Researcher: The target is 8-oxo-dGTP diphosphatase from the DPANN group, and the binder is a 77-residue minibinder.
Target sequence: MEVKDKKLHYIAITGKIFRHDGRVLIVKRSPNEKNYPNRWILPGGKLTADDYINLKPNSDGLWYNVIEKALRREIKEETNIDIDNIEYLIDMAFIRSDGIPTLIIACTCRLISGEIRLCRELIDYVWVNLEEAKDFDLIEGVYEELELAFSRLKHDPDKNR
Starting binder sequence: MKEIYREFARMSARQRNALADEQKEELRRGRGSIADLDRILAGLDEAVAEALQSKQAKYAFRNIVLFLRDFAERLQQ

Folding the sequences together gives this model.
């Protein structure tokens, strides 16, 4: 596999969105999608400069908290729900078929409000616990991410609220 | 209940959401109750077994009934 530029990455952010009953949201991609058709994934999307470029930067010329801003936007666009308590969980990298590296920043977060209304690219959704997640055709690595996230919640009871 | 579950299992997510929206409106009009939703939840495993279940459809159905129950509780507040 050829890497086109070793220092440049697409940056994708995903959310493990926990409901108050401890279940997490998974979503199913449309069969018409190029990547992972008919597979169950975590919601999320790519960071774009449009998430911050039209906002006034800080006095040091920096935009802060852009990962959170991008994730809130992507989740709202894809599912119509509002989230909060966004925390880093783990990151991964892979090389796309076109040779462009992608960094995935996987976060945990909590459902605050809203009712699920899926964007065109998604055809199904379900709230699951870890055992229930085993019954779904999740893309590679997602089940292990869920295991990590659920383990973290057991060791931090304030996050189960 | 078994026939409703079979129909639900064949539905797309959008059709299931439309059904939930209809049930929300029925709850707003005072038709339906938390007790009815609790009875559905309590009998779900048996109804699914008799209907030659899909686990994925069961989880989706339970999630909608739980959502409607939470919605009904908020209406009482």
């Amino acid at each position: 596999m050829e890497v086109k530029d070793k220092k440049l990455h697409y940056i994708a952010i995903t959310g493990k969105i926990f409901r108050h009953d401890g279940r997490v949201l998974i979503v199913k991609r449309s069969p018409n999608e190029k990547n992972y058709p008919n597979r169950w994934i975590l919601p999320g999307g790519k960071l774009t400069a449009d998430d911050y470029i039209n906002l006034k930067p800080n006095s040091d010329g920096l935009w802060y908290n852009v990962i959170e801003k991008a994730l809130r936007r992507e989740i709202k666009e894809e599912t119509n729900i509002d989230i909060d308590n966004i925390e880093y969980l783990i990151d991964m990298a892979f090389i796309r078929s076109d040779g462009i590296p992608t960094l995935i920043i996987a976060c945990t977060c909590r459902l605050i409000s809203g009712e699920i209304r899926l964007c065109r690219e998604l055809i199904d959704y379900v709230w699951v616990n870890l055992e229930e997640a085993k019954d779904f055709d999740l893309i590679e690595g997602v089940y292990e991410e869920l295991e990590l996230a659920f383990s973290r919640l057991k060791h931090d009871p304030d996050k189960n609220r | 209940m078994k026939e409703i579950y079979r129909e639900f299992a064949r539905m797309s997510a959008r059709q299931r959401n439309a059904l939930a929206d209809e049930q929300k409106e029925e709850l707003r009009r005072g038709r339906g109750s938390i007790a009815d939703l609790d009875r559905i939840l309590a009998g779900l495993d048996e109804a699914v077994a008799e209907a030659l279940q899909s686990k994925q459809a069961k989880y989706a159905f339970r999630n909608i009934v739980l959502f409607l129950r939470d919605f009904a509780e908020r209406l009482q507040q």
The structures here are modelled, and the verdicts on binding are computed as well, with no measured affinity behind any of them. The first variant is p.Lys55Gly/Asp70Trp, with both changes in the binder's helix 4. How does it compare with the starting design?

Modeller: It is predicted to bind much more weakly, so the starting design remains the working design. There, binder Lys55 packs against target Asp135, while binder Asp70 has no steady partner. Glycine removes the whole Lys55 side chain and can loosen a helix, which may contribute. The variant's pose is too uncertain to read new contacts, though, and the two changes can't be separated.

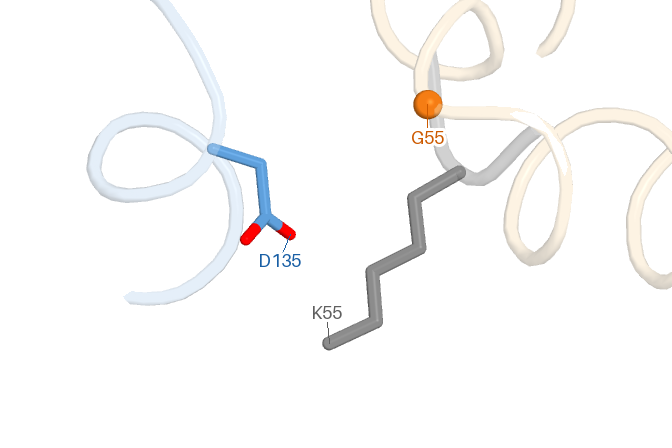
Binder change p.Lys55Gly, laid onto the earlier design's pose, with the old side chain in gray, the new one in orange and target Asp135 in blue. Each close-up shows one of several predicted models, with close polar atoms joined by dashes; the text follows the consensus of the predictions, so the two can differ.

Researcher: Next is a single change in helix 4, p.Arg62Tyr. What happens?

Modeller: It ranks far lower, and the working design is unchanged. Binder Arg62 forms a salt bridge with target Glu132, although it also sits near target Arg23, a like charge. Tyrosine carries no charge to pair with Glu132, and losing that pairing is a likely reason for the drop. The model gives no dependable placement for the variant, so what the tyrosine touches instead is unknown.

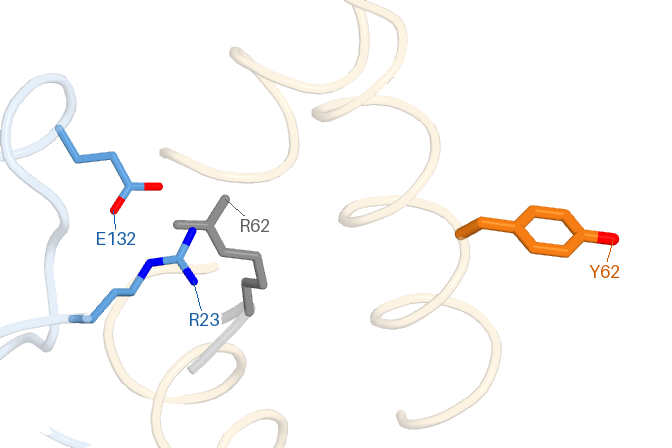
Binder change p.Arg62Tyr, laid onto the earlier design's pose, near target Arg23 and Glu132.

Researcher: Moving to helix 2, what about p.Arg14Phe/Asp21Trp?

Modeller: This variant is expected to reduce affinity, by a plain margin rather than a large one, and isn't kept. Binder Arg14 has no steady contact in the working design. Binder Asp21 has a mixed position: a salt bridge with target Arg117, but a like charge close by in target Glu115. Tryptophan gives up the favorable pairing along with the repulsion, which may matter. The new pose is unreliable, and the pair of changes doesn't show which one costs more.

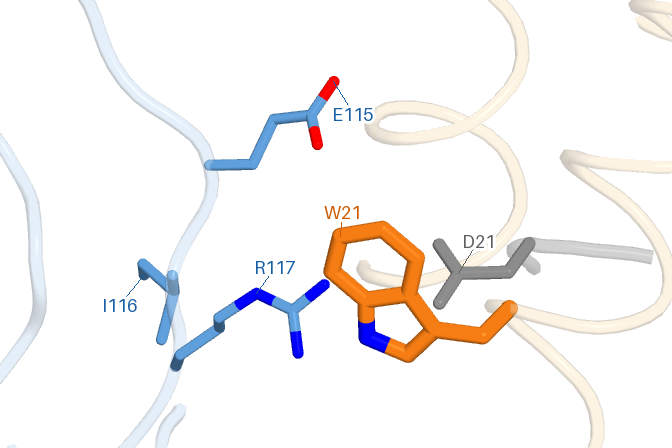
Binder change p.Asp21Trp near target Glu115, Ile116 and Arg117.

Researcher: The next variant is p.Phe67Asp, in helix 4. Does swapping an aromatic ring for an acid help or hurt?

Modeller: It helps: the modelled interaction gets much stronger, and p.Phe67Asp is carried into the working design. Binder Phe67 had been packing against target Glu115, a charged residue that offers a hydrophobic ring little. Asp67 instead forms a salt bridge with target Arg19. Binder Asn63 loses its own hydrogen bond to Arg19, yet the exchange still comes out well ahead. Opposite charges meeting at Arg19 are the likely gain.

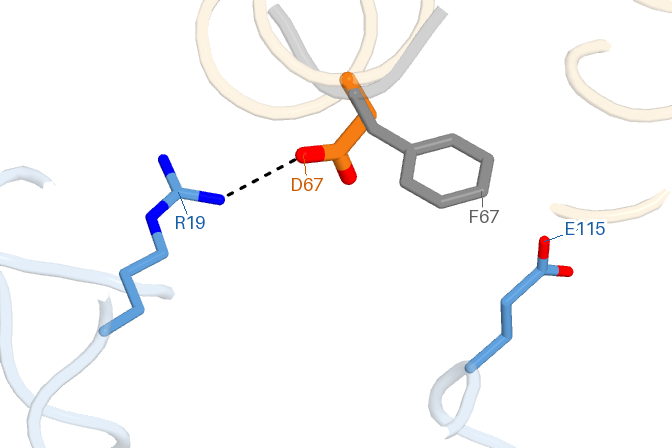
Binder change p.Phe67Asp near target Arg19 and Glu115.

Researcher: With Asp67 in place, consider p.Ala13Leu/Asn17Phe/Asp70Tyr. The first two are in helix 2, the third in helix 4.

Modeller: The combination is computed to be strongly unfavorable, so none of it is kept. Binder Ala13 had packed on target Asp124 and Tyr125; Leu13 packs on target Ile123 instead. Binder Asn17 had hydrogen bonds to the backbone of target Ile116 and to target Tyr125. Phe17 still packs on both residues but can't make those bonds with its side chain, a plausible cost. Tyr70 exchanges a hydrogen bond to target His20 for packing on it, and adds one to the backbone of target Ile112. The three effects remain tangled together.

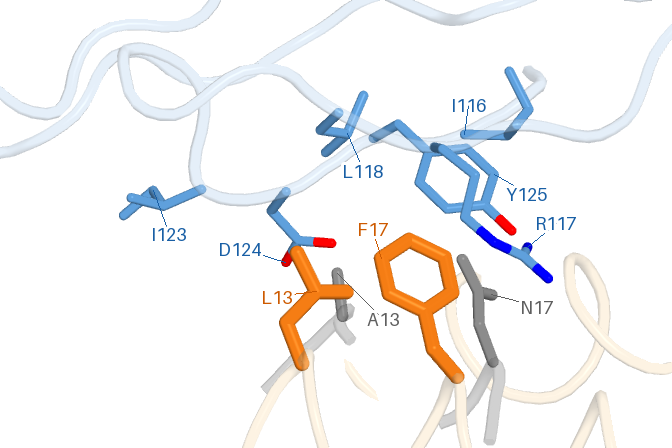
Binder changes p.Ala13Leu and p.Asn17Phe near target Ile116, Ile123 and Tyr125.

Researcher: What does position 13 do on its own, with p.Ala13Ile?

Modeller: On its own, this change ranks far lower, and Ala13 stays. Isoleucine ends up with no steady target contact, and the whole binder shifts. Binder Asn17 loses both its hydrogen bonds, to the Ile116 backbone and to Tyr125. New contacts appear elsewhere, including a salt bridge from binder Lys55 to target Asp135, but they don't make up for the loss. The branched side chain may fit poorly in the original pose, though the contacts alone can't prove that.

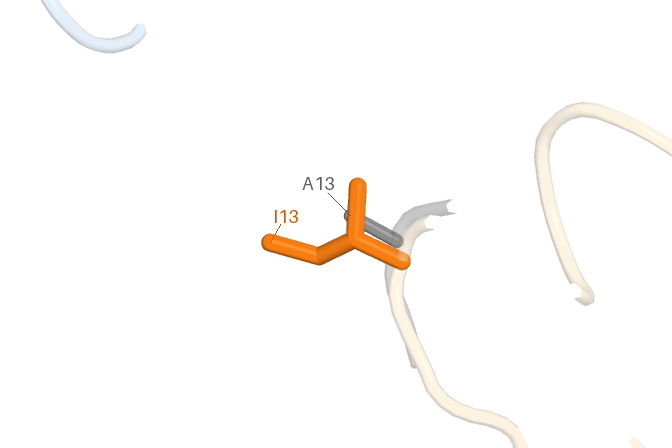
Binder change p.Ala13Ile, with the old binder laid onto the new pose and no target residue close enough to be drawn.

Researcher: Now a much larger residue at the same place: p.Ala13Trp, together with p.Ala60Arg and p.Glu73Leu in helix 4.

Modeller: p.Ala13Trp/Ala60Arg/Glu73Leu is predicted to bind more tightly, by a plain margin, and all three changes join the working design. Trp13 packs across target Arg117, Leu118, Ile123 and Tyr125, a broader surface than alanine reached. Arg60 forms a salt bridge with target Asp124 and packs on target Val126, where Ala60 had made only slight contact. Binder Arg16 also gains a salt bridge with Asp124. Position 73 has no steady contact before or after. The wide aromatic surface and the added charge pairing both look helpful, but neither can claim the gain alone.

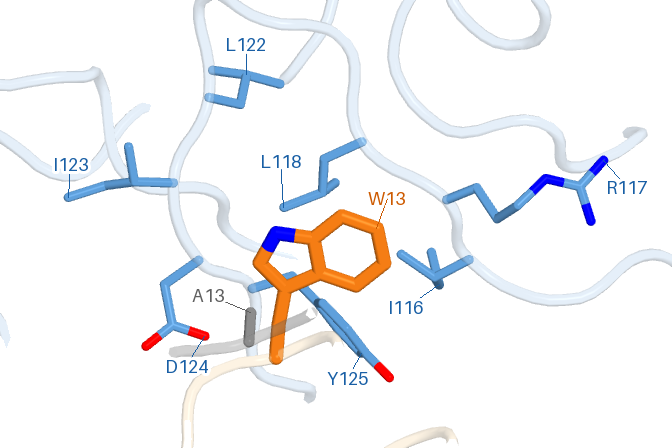
Binder change p.Ala13Trp near target Arg117, Leu118, Ile123 and Tyr125.

Researcher: What about p.Trp13Pro/Arg60Ala/Arg62Ala, which alters position 13 again and two arginines in helix 4?

Modeller: That one is expected to reduce affinity sharply, and the working design stands. Pro13 reaches only target Asp124 and Tyr125, so the packing on Arg117, Leu118 and Ile123 goes. Ala60 gives up the salt bridge with Asp124, and Ala62 the one with target Glu132. Proline also tends to disrupt a helix. With so much lost at once, the drop can't be pinned on one change, though p.Arg62Tyr alone was also strongly unfavorable.

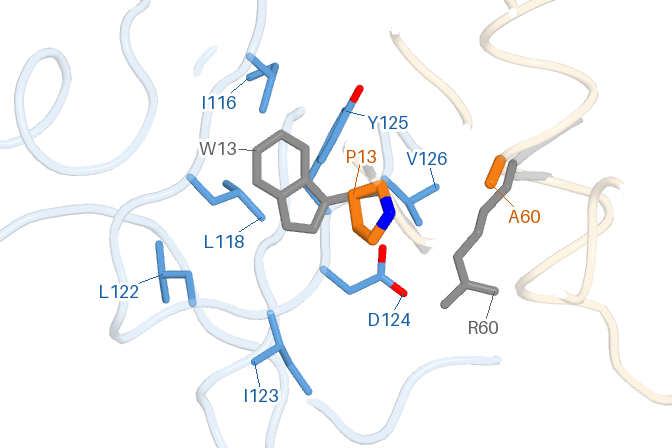
Binder changes p.Trp13Pro and p.Arg60Ala near target Leu118, Ile123, Asp124, Tyr125 and Val126.

Researcher: Two positions away from the target come next: p.Glu7Ala in helix 1 and p.Ala51Gly in a loop.

Modeller: p.Glu7Ala/Ala51Gly ranks higher, by a plain margin, and both changes are carried forward. Neither residue has a steady target contact, before or after, and no other contact changes. The interface therefore doesn't explain the gain. An effect on the binder's own fold is possible, but nothing here demonstrates it or divides the credit.

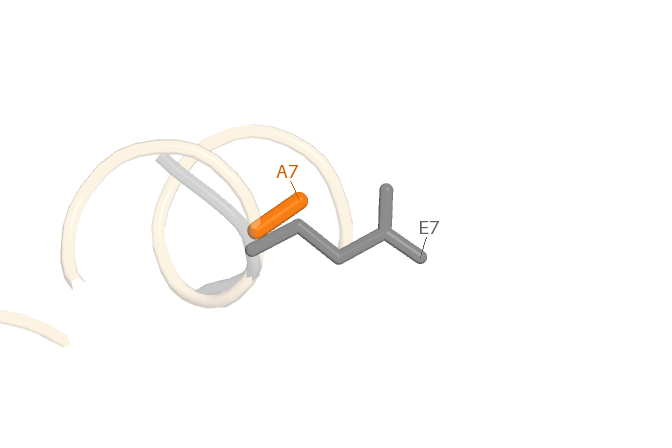
Binder change p.Glu7Ala, with no target residue close enough to be drawn.

Researcher: Then p.Asn17Gln/Gln56Lys, one change in helix 2 and one in helix 4. The first only lengthens the side chain.

Modeller: Even so, the modelled interaction gets far weaker, and neither change is kept. Gln17 loses the hydrogen bonds to the Ile116 backbone and Tyr125, and merely packs on target Arg117. Lys56 loses Gln56's hydrogen bond to the backbone of target Asp135 and its packing on target Phe136. The pose shifts too, and binder Asp67 drops its salt bridge with Arg19. Glutamine has the same amide group as asparagine but is longer, so side-chain length may matter at position 17; the second change leaves that unsettled.

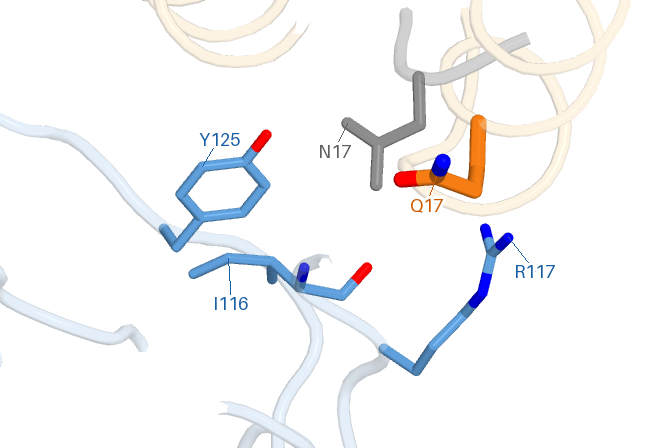
Binder change p.Asn17Gln near target Ile116, Arg117 and Tyr125.

Researcher: Back to position 55 with p.Lys55Ile, this time alone. Does losing the charge matter?

Modeller: Apparently not: the variant is computed to be about equal to the working design, which keeps its lysine. Both Lys55 and Ile55 pack on target Asp135. The simplest inference is that contact from the carbon chain is enough here, and that the positive charge adds little.

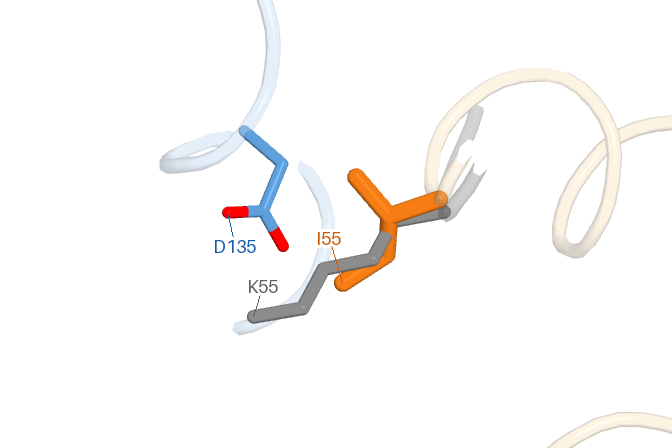
Binder change p.Lys55Ile near target Asp135.

Researcher: How does p.Trp13Tyr/Gln56Arg do? It keeps an aromatic ring at 13.

Modeller: It ranks far lower, so Trp13 and Gln56 both remain. Tyr13 packs only on target Leu118 and Tyr125 and adds a hydrogen bond to the Leu118 backbone; the contacts with Arg117 and Ile123 disappear. Arg56 keeps the hydrogen bond to the Asp135 backbone but loses the packing on Phe136. Binder Asn17 is disturbed as well, trading its usual two bonds for one to Arg117. Tyrosine's smaller ring may cover too little of this surface, but position 56 shares any blame.

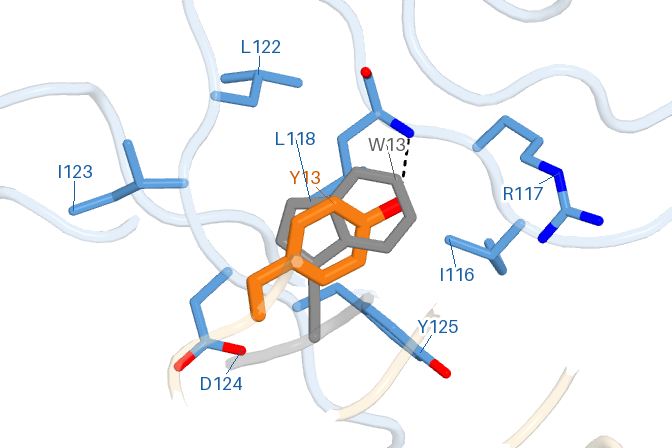
Binder change p.Trp13Tyr near target Arg117, Leu118, Ile123 and Tyr125.

Researcher: And p.Arg16Ile/Tyr59Lys/Asp70Ser, which spans helices 2 and 4?

Modeller: It is predicted to bind much more weakly, and the working design is unchanged. There, binder Arg16 has a salt bridge with target Asp124. Binder Tyr59 packs on target Glu132, Asp135 and Phe136 and hydrogen-bonds to Asp135, while Asp70 makes only slight contact with His20. Isoleucine can't keep the Arg16 charge pairing, and lysine has no aromatic ring to replace Tyr59's. Either could contribute, but the variant's placement is too doubtful to show what replaces them.

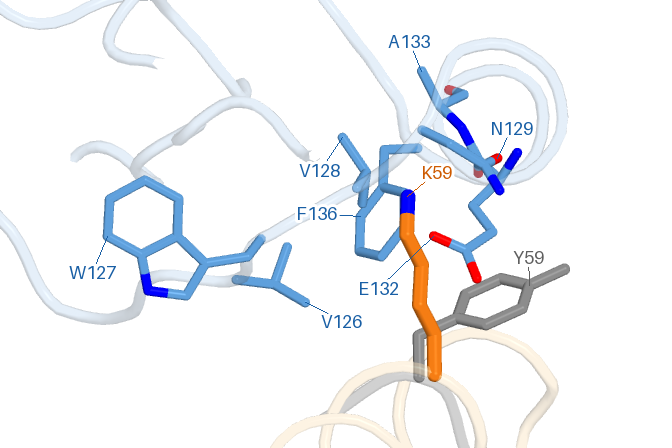
Binder change p.Tyr59Lys, laid onto the earlier design's pose, near target Trp127, Glu132 and Phe136.

Researcher: What does p.Arg14Met do by itself in helix 2?

Modeller: It makes essentially no difference to the predicted affinity, and Arg14 is retained. The arginine lies near target Arg117, a like charge, and methionine removes that repulsion without gaining a steady contact. Any relief seems too small to register.

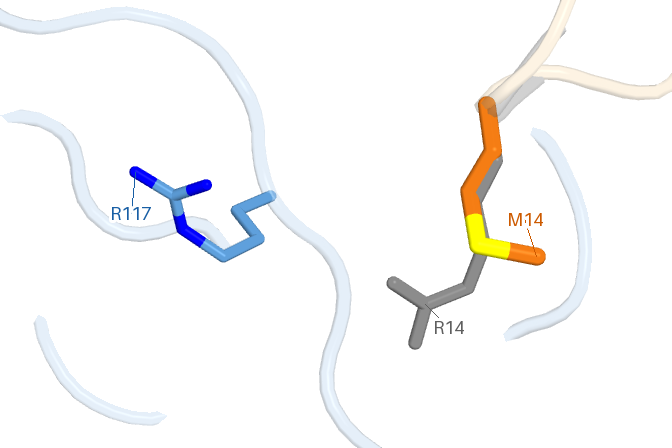
Binder change p.Arg14Met near target Arg117.

Researcher: Next, p.Tyr59Asn/Asp67Glu, both in helix 4. The second keeps the negative charge.

Modeller: The pair is computed to be strongly unfavorable and isn't adopted. Asn59 keeps the hydrogen bond to Asp135 and some packing on Glu132 and Phe136, but no longer packs on Asp135. Glu67 loses the salt bridge with target Arg19 despite having the same charge as aspartate. The longer acid may not suit this spot, and asparagine offers less surface than tyrosine. Their shares can't be told apart.

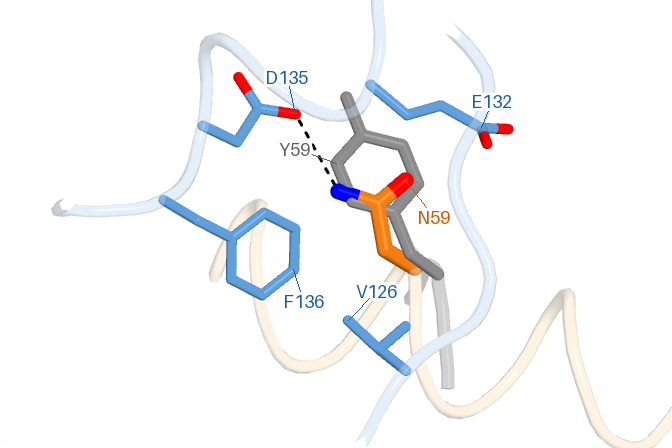
Binder change p.Tyr59Asn near target Glu132, Asp135 and Phe136.

Researcher: p.Asn63Phe puts a large ring in the middle of helix 4. Is more packing better there?

Modeller: No, the variant is expected to reduce affinity greatly, and Asn63 stays. Phe63 does pack more widely, on target Arg19, Tyr125, Val126 and Trp127, where Asn63 packed on Trp127 alone. What it loses is the hydrogen bond to the Trp127 backbone. As this is a single change, it suggests that the polar contact is worth more here than extra hydrophobic surface.

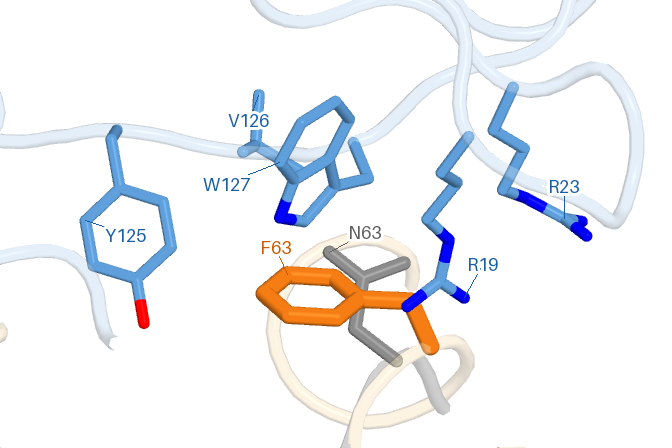
Binder change p.Asn63Phe near target Arg19, Tyr125, Val126 and Trp127.

Researcher: Finally, p.Arg14Lys/Asp67Glu, which keeps the charge at both positions?

Modeller: It ranks lower, by a plain margin, so the working design stands. Lys14 makes no steady contact, and Glu67 again fails to hold the salt bridge with Arg19. Arg14 already tolerated methionine, so the loss at position 67 is the likelier cause, although lysine at 14 wasn't tried alone.

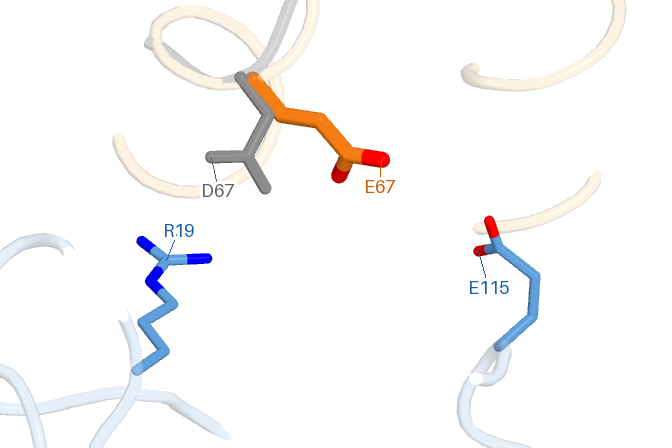
Binder change p.Asp67Glu near target Arg19 and Glu115.

Researcher: So which design comes out best, and what does this target want from a binder?

Modeller: The best is the starting design plus p.Glu7Ala/Ala13Trp/Ala51Gly/Ala60Arg/Phe67Asp/Glu73Leu, and it is predicted to bind far more tightly than the start.
Final binder sequence: MKEIYRAFARMSWRQRNALADEQKEELRRGRGSIADLDRILAGLDEAVAEGLQSKQAKYRFRNIVLDLRDFALRLQQ

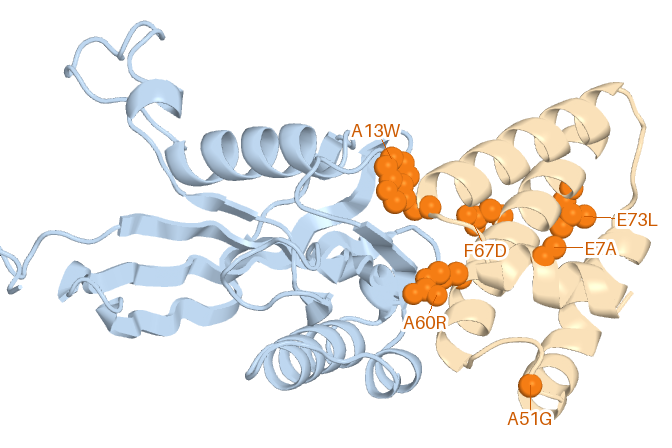
The whole final complex, with the target in pale blue, the binder in pale orange and the side chains that differ from the start as orange spheres.

Modeller: The predictions favor two binder helices with different tasks. In helix 2, position 13 favors a broad tryptophan over target Arg117, Leu118, Ile123 and Tyr125. Isoleucine alone fares badly, as do the combinations containing leucine, proline or tyrosine. Position 17 favors asparagine, bonded to the Ile116 backbone and Tyr125; phenylalanine and glutamine both lose those bonds, though each was tried alongside other changes.

In helix 4, charge should match charge. Aspartate at 67 suits target Arg19, and the longer glutamate loses that contact in both variants that include it. Arginine at 62 pairs with Glu132, and arginine at 60 probably helps through Asp124. Position 63 favors asparagine's hydrogen bond over a larger ring. Tyr59 and Gln56 appear worth keeping for their contacts around Asp135 and Phe136, but their replacements were never tested alone.

Some places are forgiving: position 55 accepts lysine or isoleucine, and position 14 arginine or methionine. The main things to avoid are hydrophobic rings where a polar contact is already working, and the loss of salt bridges to Arg19 or Glu132. The gain from positions 7 and 51 is a reminder that contacts don't explain everything.